Engineer: The target is bacterial large ribosomal subunit protein uL18.

Target sequence: MARLNKISDRARKVKGTSERPRLAVHKSIRHITAQIVDDEKAVTLAYAVSGKEDKNNVETAKKIGAEIAQKAQAAGIKKVNFDRRRYLYHGKIKALADAARAGGLEF

Starting binder: PSPLHRRVSRLARRILRLFPLMSPRQRAEMGFEEEEFREFVRDIDNDFSEDELADEYEELQSLEQFVRDKIAEYRAQQ

Here is the predicted structure of the unmutated complex.
Amino acid sequence: MARLNKISDRARKVKGTSERPRLAVHKSIRHITAQIVDDEKAVTLAYAVSGKEDKNNVETAKKIGAEIAQKAQAAGIKKVNFDRRRYLYHGKIKALADAARAGGLEF
Amino acid sequence: PSPLHRRVSRLARRILRLFPLMSPRQRAEMGFEEEEFREFVRDIDNDFSEDELADEYEELQSLEQFVRDKIAEYRAQQ
């Protein structure tokens, strides 16, 4: 169990491919951001960021998760590698991830 | 190291010391393992911006309260 987390599933070492891109998330006191990245081509395939008027809370994280999932579907992307490298799977990160899964992303 | 950085690091390390006081079941229900939290604490020391630290401080305050509530529940059952 612990060894799986250190190599294949560790957020800090997660990479995406064109076939299975990386869902990268970032949070700060100001914003919650999600993007889908093709690391082979070095391009962003989709992105979502909280607005200036959004509260920095779990509900906004859910909105961003749903939004990135909707944009992924519009771009034909279903399977991603979730990159949570330095954040705990807790709070806003968990809320974003759960909403993205509910929106159809697989990871 | 900024004063915020030291406050967040101190808070995270305080929470880490609380983990053994929870029951094994409560620890399993956290959604992450103690070692993952240790790695997170190290990342705070090395890889977080001030804006990220401010956000983590708020989330960690909530996490500390959650953990202390679990410890109190466990104590009440003994």

Analyst: Every structure and every effect on binding described here comes from computation, not from measurement.

Engineer: What do the binder mutations D51E and E59N do?

Analyst: They are predicted to weaken binding greatly. In the parent sequence, Asp51 on helix 3 makes a backbone hydrogen bond with target Ile29 and a salt bridge with Arg30, while binder Glu59 pairs with target Lys27 and Lys92. The new design has no reliable placement. Losing an acid between two lysines may matter, but the mutations cannot be judged separately.

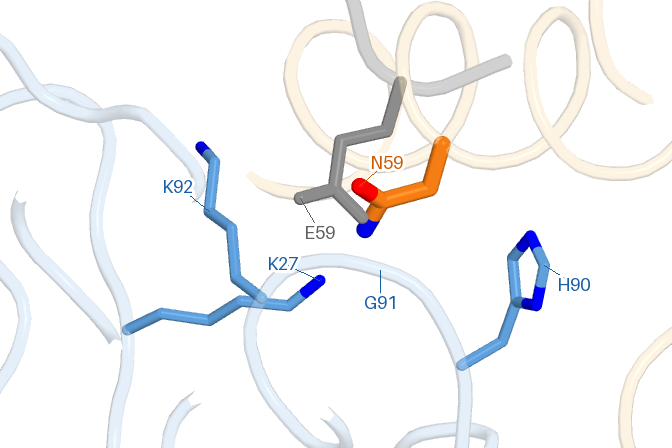
E59N beside target Lys27, His90, Gly91 and Lys92, with the old side chain gray, the new one orange and target residues blue. The close-ups each come from a single predicted structure, whose polar contacts are dashed; the text goes by what most predictions agree on, which may be fewer bonds.

Engineer: What about D51E with F32P and F37V?

Analyst: That design ranks far lower than the parent sequence. Both phenylalanines, on binder helix 2, originally rest against target Leu88, and the variant finds no dependable binding position. D51E is common to both designs so far, which casts suspicion on it without isolating it.

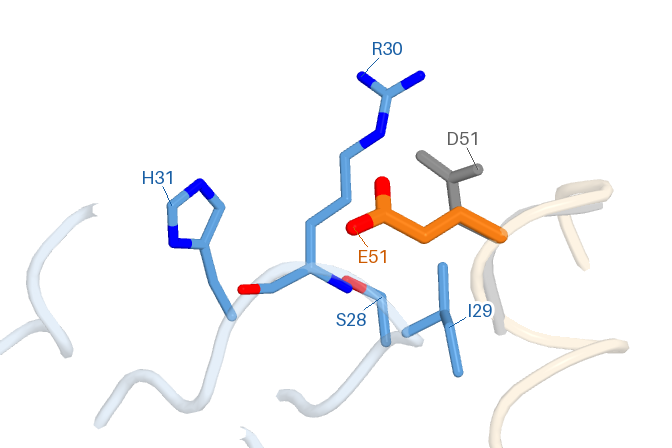
D51E laid onto the earlier pose, near target Ser28, Ile29, Arg30 and His31.

Engineer: And F32P with E36S and E64H?

Analyst: Computed binding goes up sharply, and this becomes the parent sequence. The binder shifts, with Pro32 against target Tyr89 where Phe32 met Leu88. Binder Glu36 had a salt bridge to target Arg84; the smaller Ser36 nestles against Arg84, Leu88 and Tyr89 and hydrogen-bonds to the Tyr89 backbone. Position 64 has no lasting contact either way.

Elsewhere, binder Glu33 gains target Tyr89 and Lys94, and binder Glu39 switches from target Arg10 to Arg84, while some packing on target Arg86 and Tyr87 is lost. Smaller side chains may let helix 2 settle against this loop, though no single mutation can take the credit.

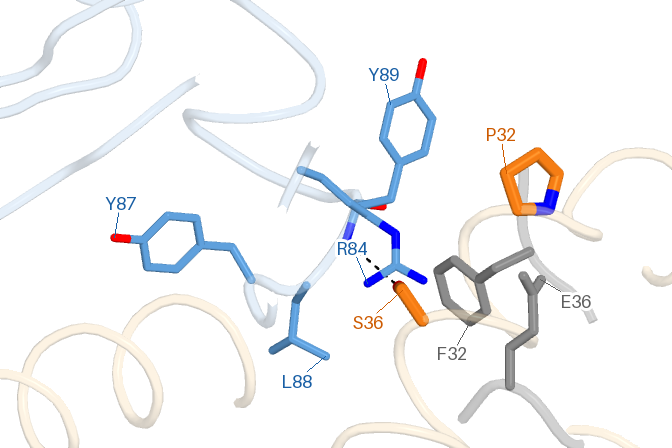
E36S and F32P, with the old binder laid onto the new pose, near target Arg84, Tyr87, Leu88 and Tyr89.

Engineer: From there, what happens with P32Q and E59N?

Analyst: The modelled interaction gets much weaker. Binder Gln32 still meets target Tyr89. Binder Glu59 lay against target Gly91 and hydrogen-bonded to the Lys92 backbone, whereas the shorter Asn59 only grazes that area. Target His90 gains a hydrogen bond from binder Glu33 but loses binder Phe66. The cost could lie in the lost reach at 59 or in giving up proline's rigidity.

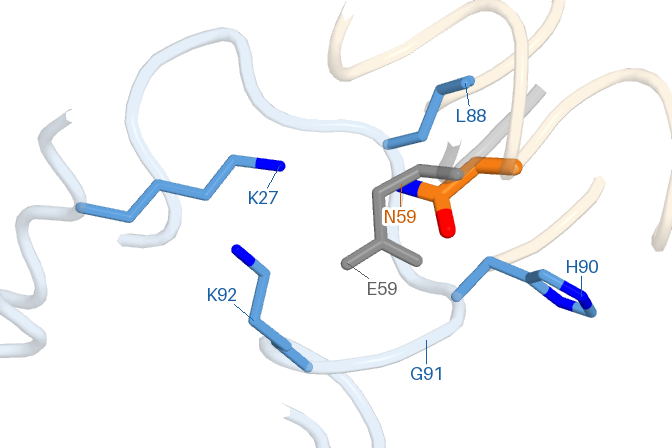
E59N near target Lys27, Leu88, His90, Gly91 and Lys92.

Engineer: How do E33R, E39D and D47G fare?

Analyst: Predicted binding is about unchanged, so the parent sequence stays. Binder Arg33 replaces a salt bridge to target Lys94 with a like charge nearby, but hydrogen-bonds to His90. Binder Asp39 keeps the bridge to target Arg84, and Gly47 adds a backbone hydrogen bond to target Arg86. Gains and losses may cancel.

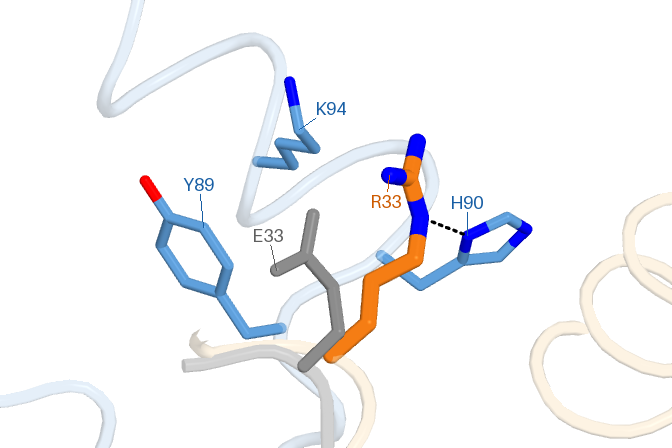
E33R beside target Tyr89, His90 and Lys94.

Engineer: What about E33I and E56V?

Analyst: The predicted effect is strongly negative, with no trustworthy pose. Binder Glu33 and Glu56 formed salt bridges with target Lys94 and Lys27, respectively. Isoleucine and valine cannot pair with those charges, and their branching near the backbone suits helices less well, so either property could contribute.

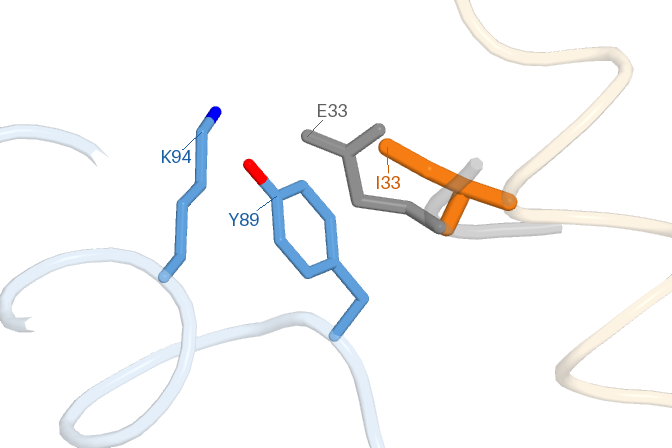
E33I laid onto the earlier pose, near target Tyr89 and Lys94.

Engineer: And E56M, S62I and L63N, all on helix 3?

Analyst: This design ranks far lower. Besides removing the acid facing target Lys27, it changes two partners of target His90: binder Ser62, which hydrogen-bonds to it, and Leu63, which lies against it. The new placement is uncertain, but reversing that polar and nonpolar pattern plausibly spoils the fit.

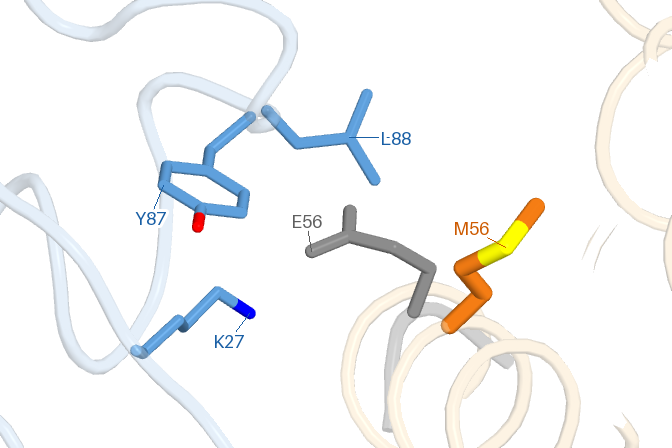
E56M laid onto the earlier pose, near target Lys27, Tyr87 and Leu88.

Engineer: On helix 2, what do E35D, F37Y and F40H do?

Analyst: Computed binding drops steeply, and no clear pose emerges. Binder Glu35 only brushes target Arg84, but Phe37 and Phe40 both press on target Leu88. More polar rings are probably poorer company for that hydrophobic side chain.

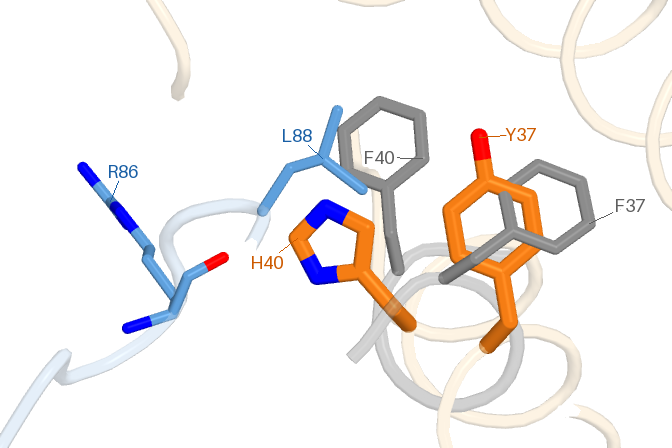
F40H and F37Y laid onto the earlier pose, near target Arg86 and Leu88.

Engineer: How about E35A with E59D?

Analyst: The pair is predicted to weaken binding. Binder Ala35 makes no steady contact. Asp59, one carbon shorter than glutamate, forms a salt bridge with target Lys27 in place of the contacts with Gly91 and the Lys92 backbone. Keeping the charge at 59 is apparently not enough here.

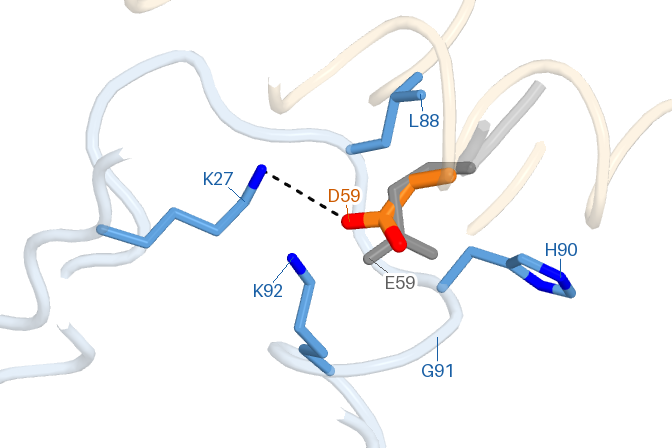
E59D near target Lys27, Gly91 and Lys92.

Engineer: And if E59D comes with E35R?

Analyst: Computed binding goes down again. Binder Arg35 also has no stable partner, and Asp59 again turns to target Lys27. Similar results with such different residues at 35 point toward E59D, although both designs also lose Glu35.

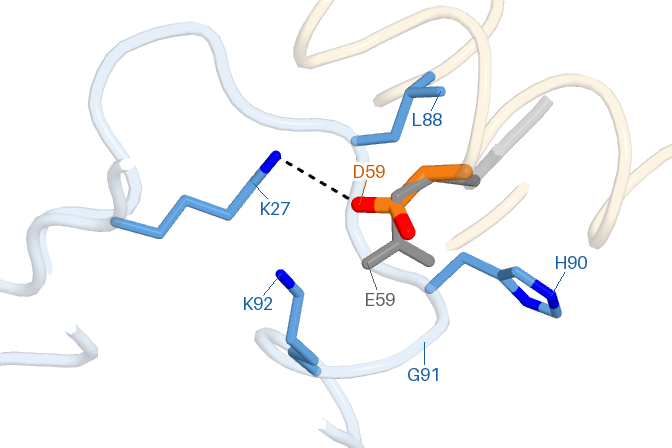
E59D with target Lys27, Leu88, His90, Gly91 and Lys92.

Engineer: What comes of E39D, E56R and E59Q?

Analyst: The design ranks about level with the parent sequence, which is kept. Binder Asp39 holds on to target Arg84. Arg56 loses the bridge to target Lys27 but stays against Tyr87, and binder Gln59 moves to target Leu88, hydrogen-bonding to its backbone. Binder Phe37, Asp51 and Glu52 lose contacts with target Leu88, Ile29 and Arg86, respectively. The new glutamine contacts may compensate; in this combination, neither 56 nor 59 has to be acidic.

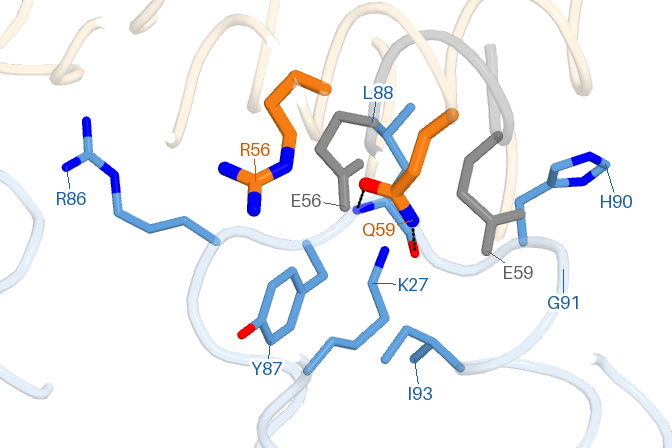
E59Q and E56R near target Lys27, Arg86, Tyr87 and Leu88.

Engineer: What about E56R with D51I and F66P?

Analyst: The modelled interaction becomes far weaker, with no settled pose. In the parent sequence, Asp51 touches target Ile29, Glu56 pairs with target Lys27, and Phe66 leans on target His90. Since Arg56 is tolerated in the previous design, a proline disrupting helix 3 is a reasonable suspect, though D51I may contribute.

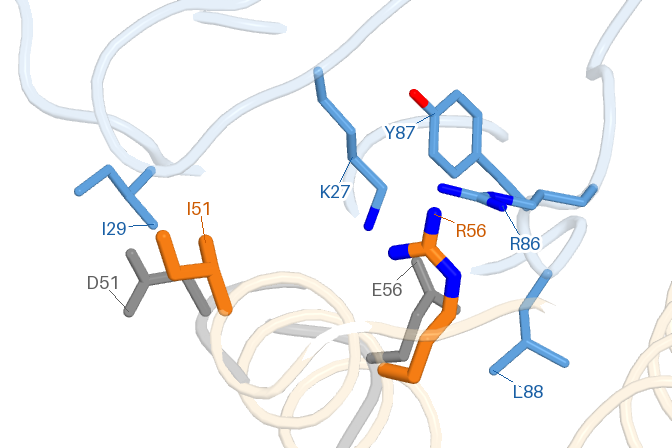
E56R and D51I laid onto the earlier pose, near target Lys27, Ile29 and Tyr87.

Engineer: And P32V with R42Y?

Analyst: They have a large negative predicted effect, and the binder cannot be placed with confidence. Its Pro32 sat against target Tyr89, while its Arg42 had no regular contact. That suggests the proline matters, but an indirect effect from 42 remains possible.

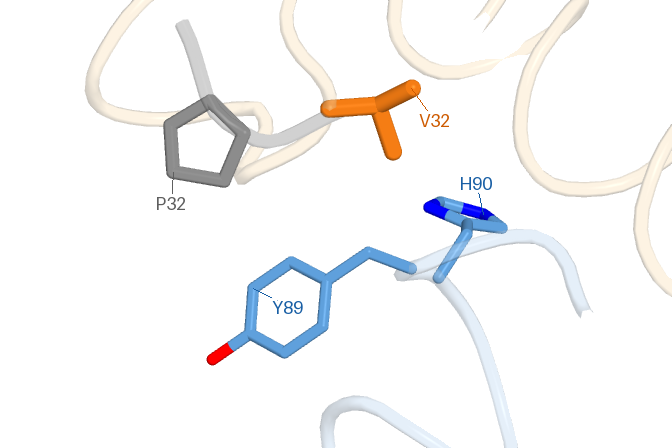
P32V laid onto the earlier pose, near target Tyr89 and His90.

Engineer: How do F40L, E56I and L63H compare?

Analyst: They rank far below the parent sequence. Three binder contacts are altered together: Phe40 with target Leu88, Glu56 with target Lys27, and Leu63 with target His90. Without a credible new pose, the contacts cannot tell us which matters most.

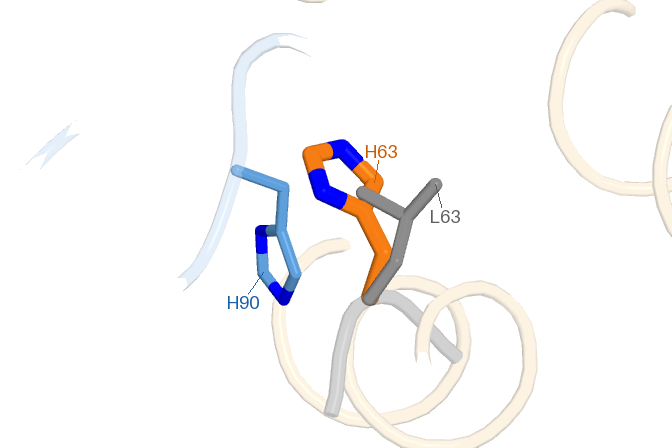
L63H beside target His90.

Engineer: What do E39Q and E59Y give?

Analyst: Binding is predicted to weaken severely, and the pose is unresolved. Binder Gln39 lacks the charge that paired with target Arg84, and a tyrosine at 59 may be too bulky for the spot glutamate occupied by target Gly91 and Lys92.

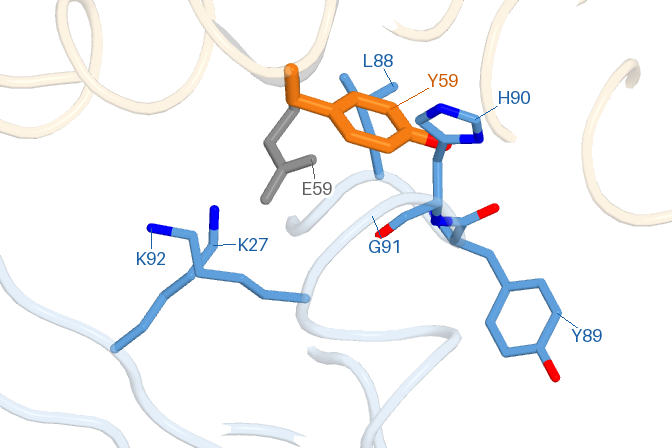
E59Y laid onto the earlier pose, near target Lys27 and the stretch from Leu88 to Lys92.

Engineer: What about F37V with E59N?

Analyst: The modelled interaction gets stronger, and this becomes the parent sequence. Binder Val37 keeps phenylalanine's contact with target Leu88, and binder Glu56 now reaches that leucine too. Asn59 gives up the hydrogen bond to target Lys92 and only skims the surface, while target His90 loses binder Phe66 and its backbone hydrogen bond with binder Leu63.

A smaller residue at 37 may improve the fit around Leu88, but the contacts do not fully explain the gain. Both mutations also appear in designs that rank far lower, so their company seems to matter.

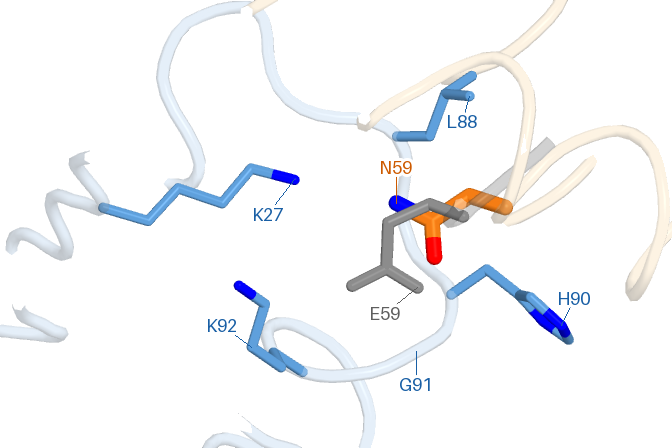
E59N among target Lys27, Leu88, His90, Gly91 and Lys92.

Engineer: On that sequence, what do P32M, E35A and N46L do?

Analyst: Computed binding falls a long way. Binder Met32 touches target Leu88 as well as Tyr89, while Ala35 and Leu46 lose faint contacts with target Arg84 and Arg86. The binder shifts: its Glu52 gains target Tyr87 and its Asp55 packs against target Lys27 and Ser28, but its Glu33 leaves target Tyr89 and Lys94, and its Ser36 leaves target Arg84. The longer methionine may displace helix 2.

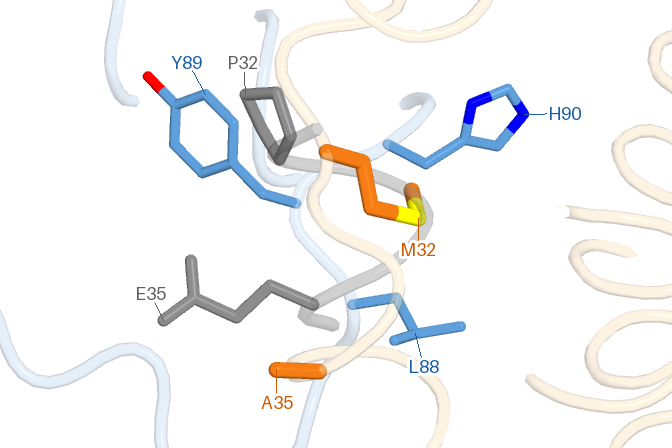
P32M and E35A, with the old binder laid onto the new pose, near target Leu88, Tyr89 and His90.

Engineer: Which design ranks highest overall?

Analyst: The one carrying F32P, E36S, F37V, E59N and E64H. It ranks far above the start, and its interface is predicted with confidence.

Its sequence: PSPLHRRVSRLARRILRLFPLMSPRQRAEMGPEEESVREFVRDIDNDFSEDELADEYENLQSLHQFVRDKIAEYRAQQ

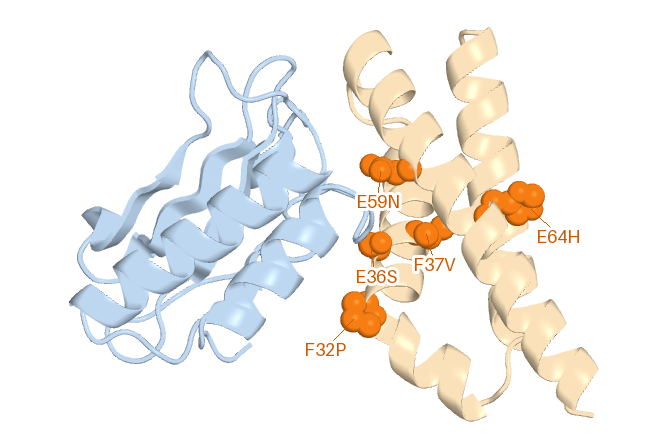
The final complex, with the target pale blue, the binder pale orange and side chains that differ from the start as orange spheres.

Engineer: So what does this target want from a binder?

Analyst: The predictions favor a close fit around the target loop from Arg84 to His90. Nonpolar binder residues Val37, Phe40 and Leu60 surround target Leu88. Compact Pro32 and Ser36 meet target Tyr89, with the serine bonding to its backbone. Polar Ser62 and nonpolar Leu63 hold target His90, and binder Phe48 rests on target Arg86.

Around that core, they favor binder acids facing the target's basic residues: Glu33 with Lys94, Glu39 with Arg12 and Arg84, Glu52 with Arg86, Asp55 with Lys27 and Lys92, and Glu56 with Lys27. Aspartate at 39 and arginine at 33 or 56 are tolerated in some combinations, as are asparagine and glutamine at 59.

They disfavor designs that replace Pro32 or Leu63, put polar rings at 37 and 40, make 56 hydrophobic, place aspartate or tyrosine at 59, or put proline in helix 3. These mutations all come in combinations, so each warning is an inference.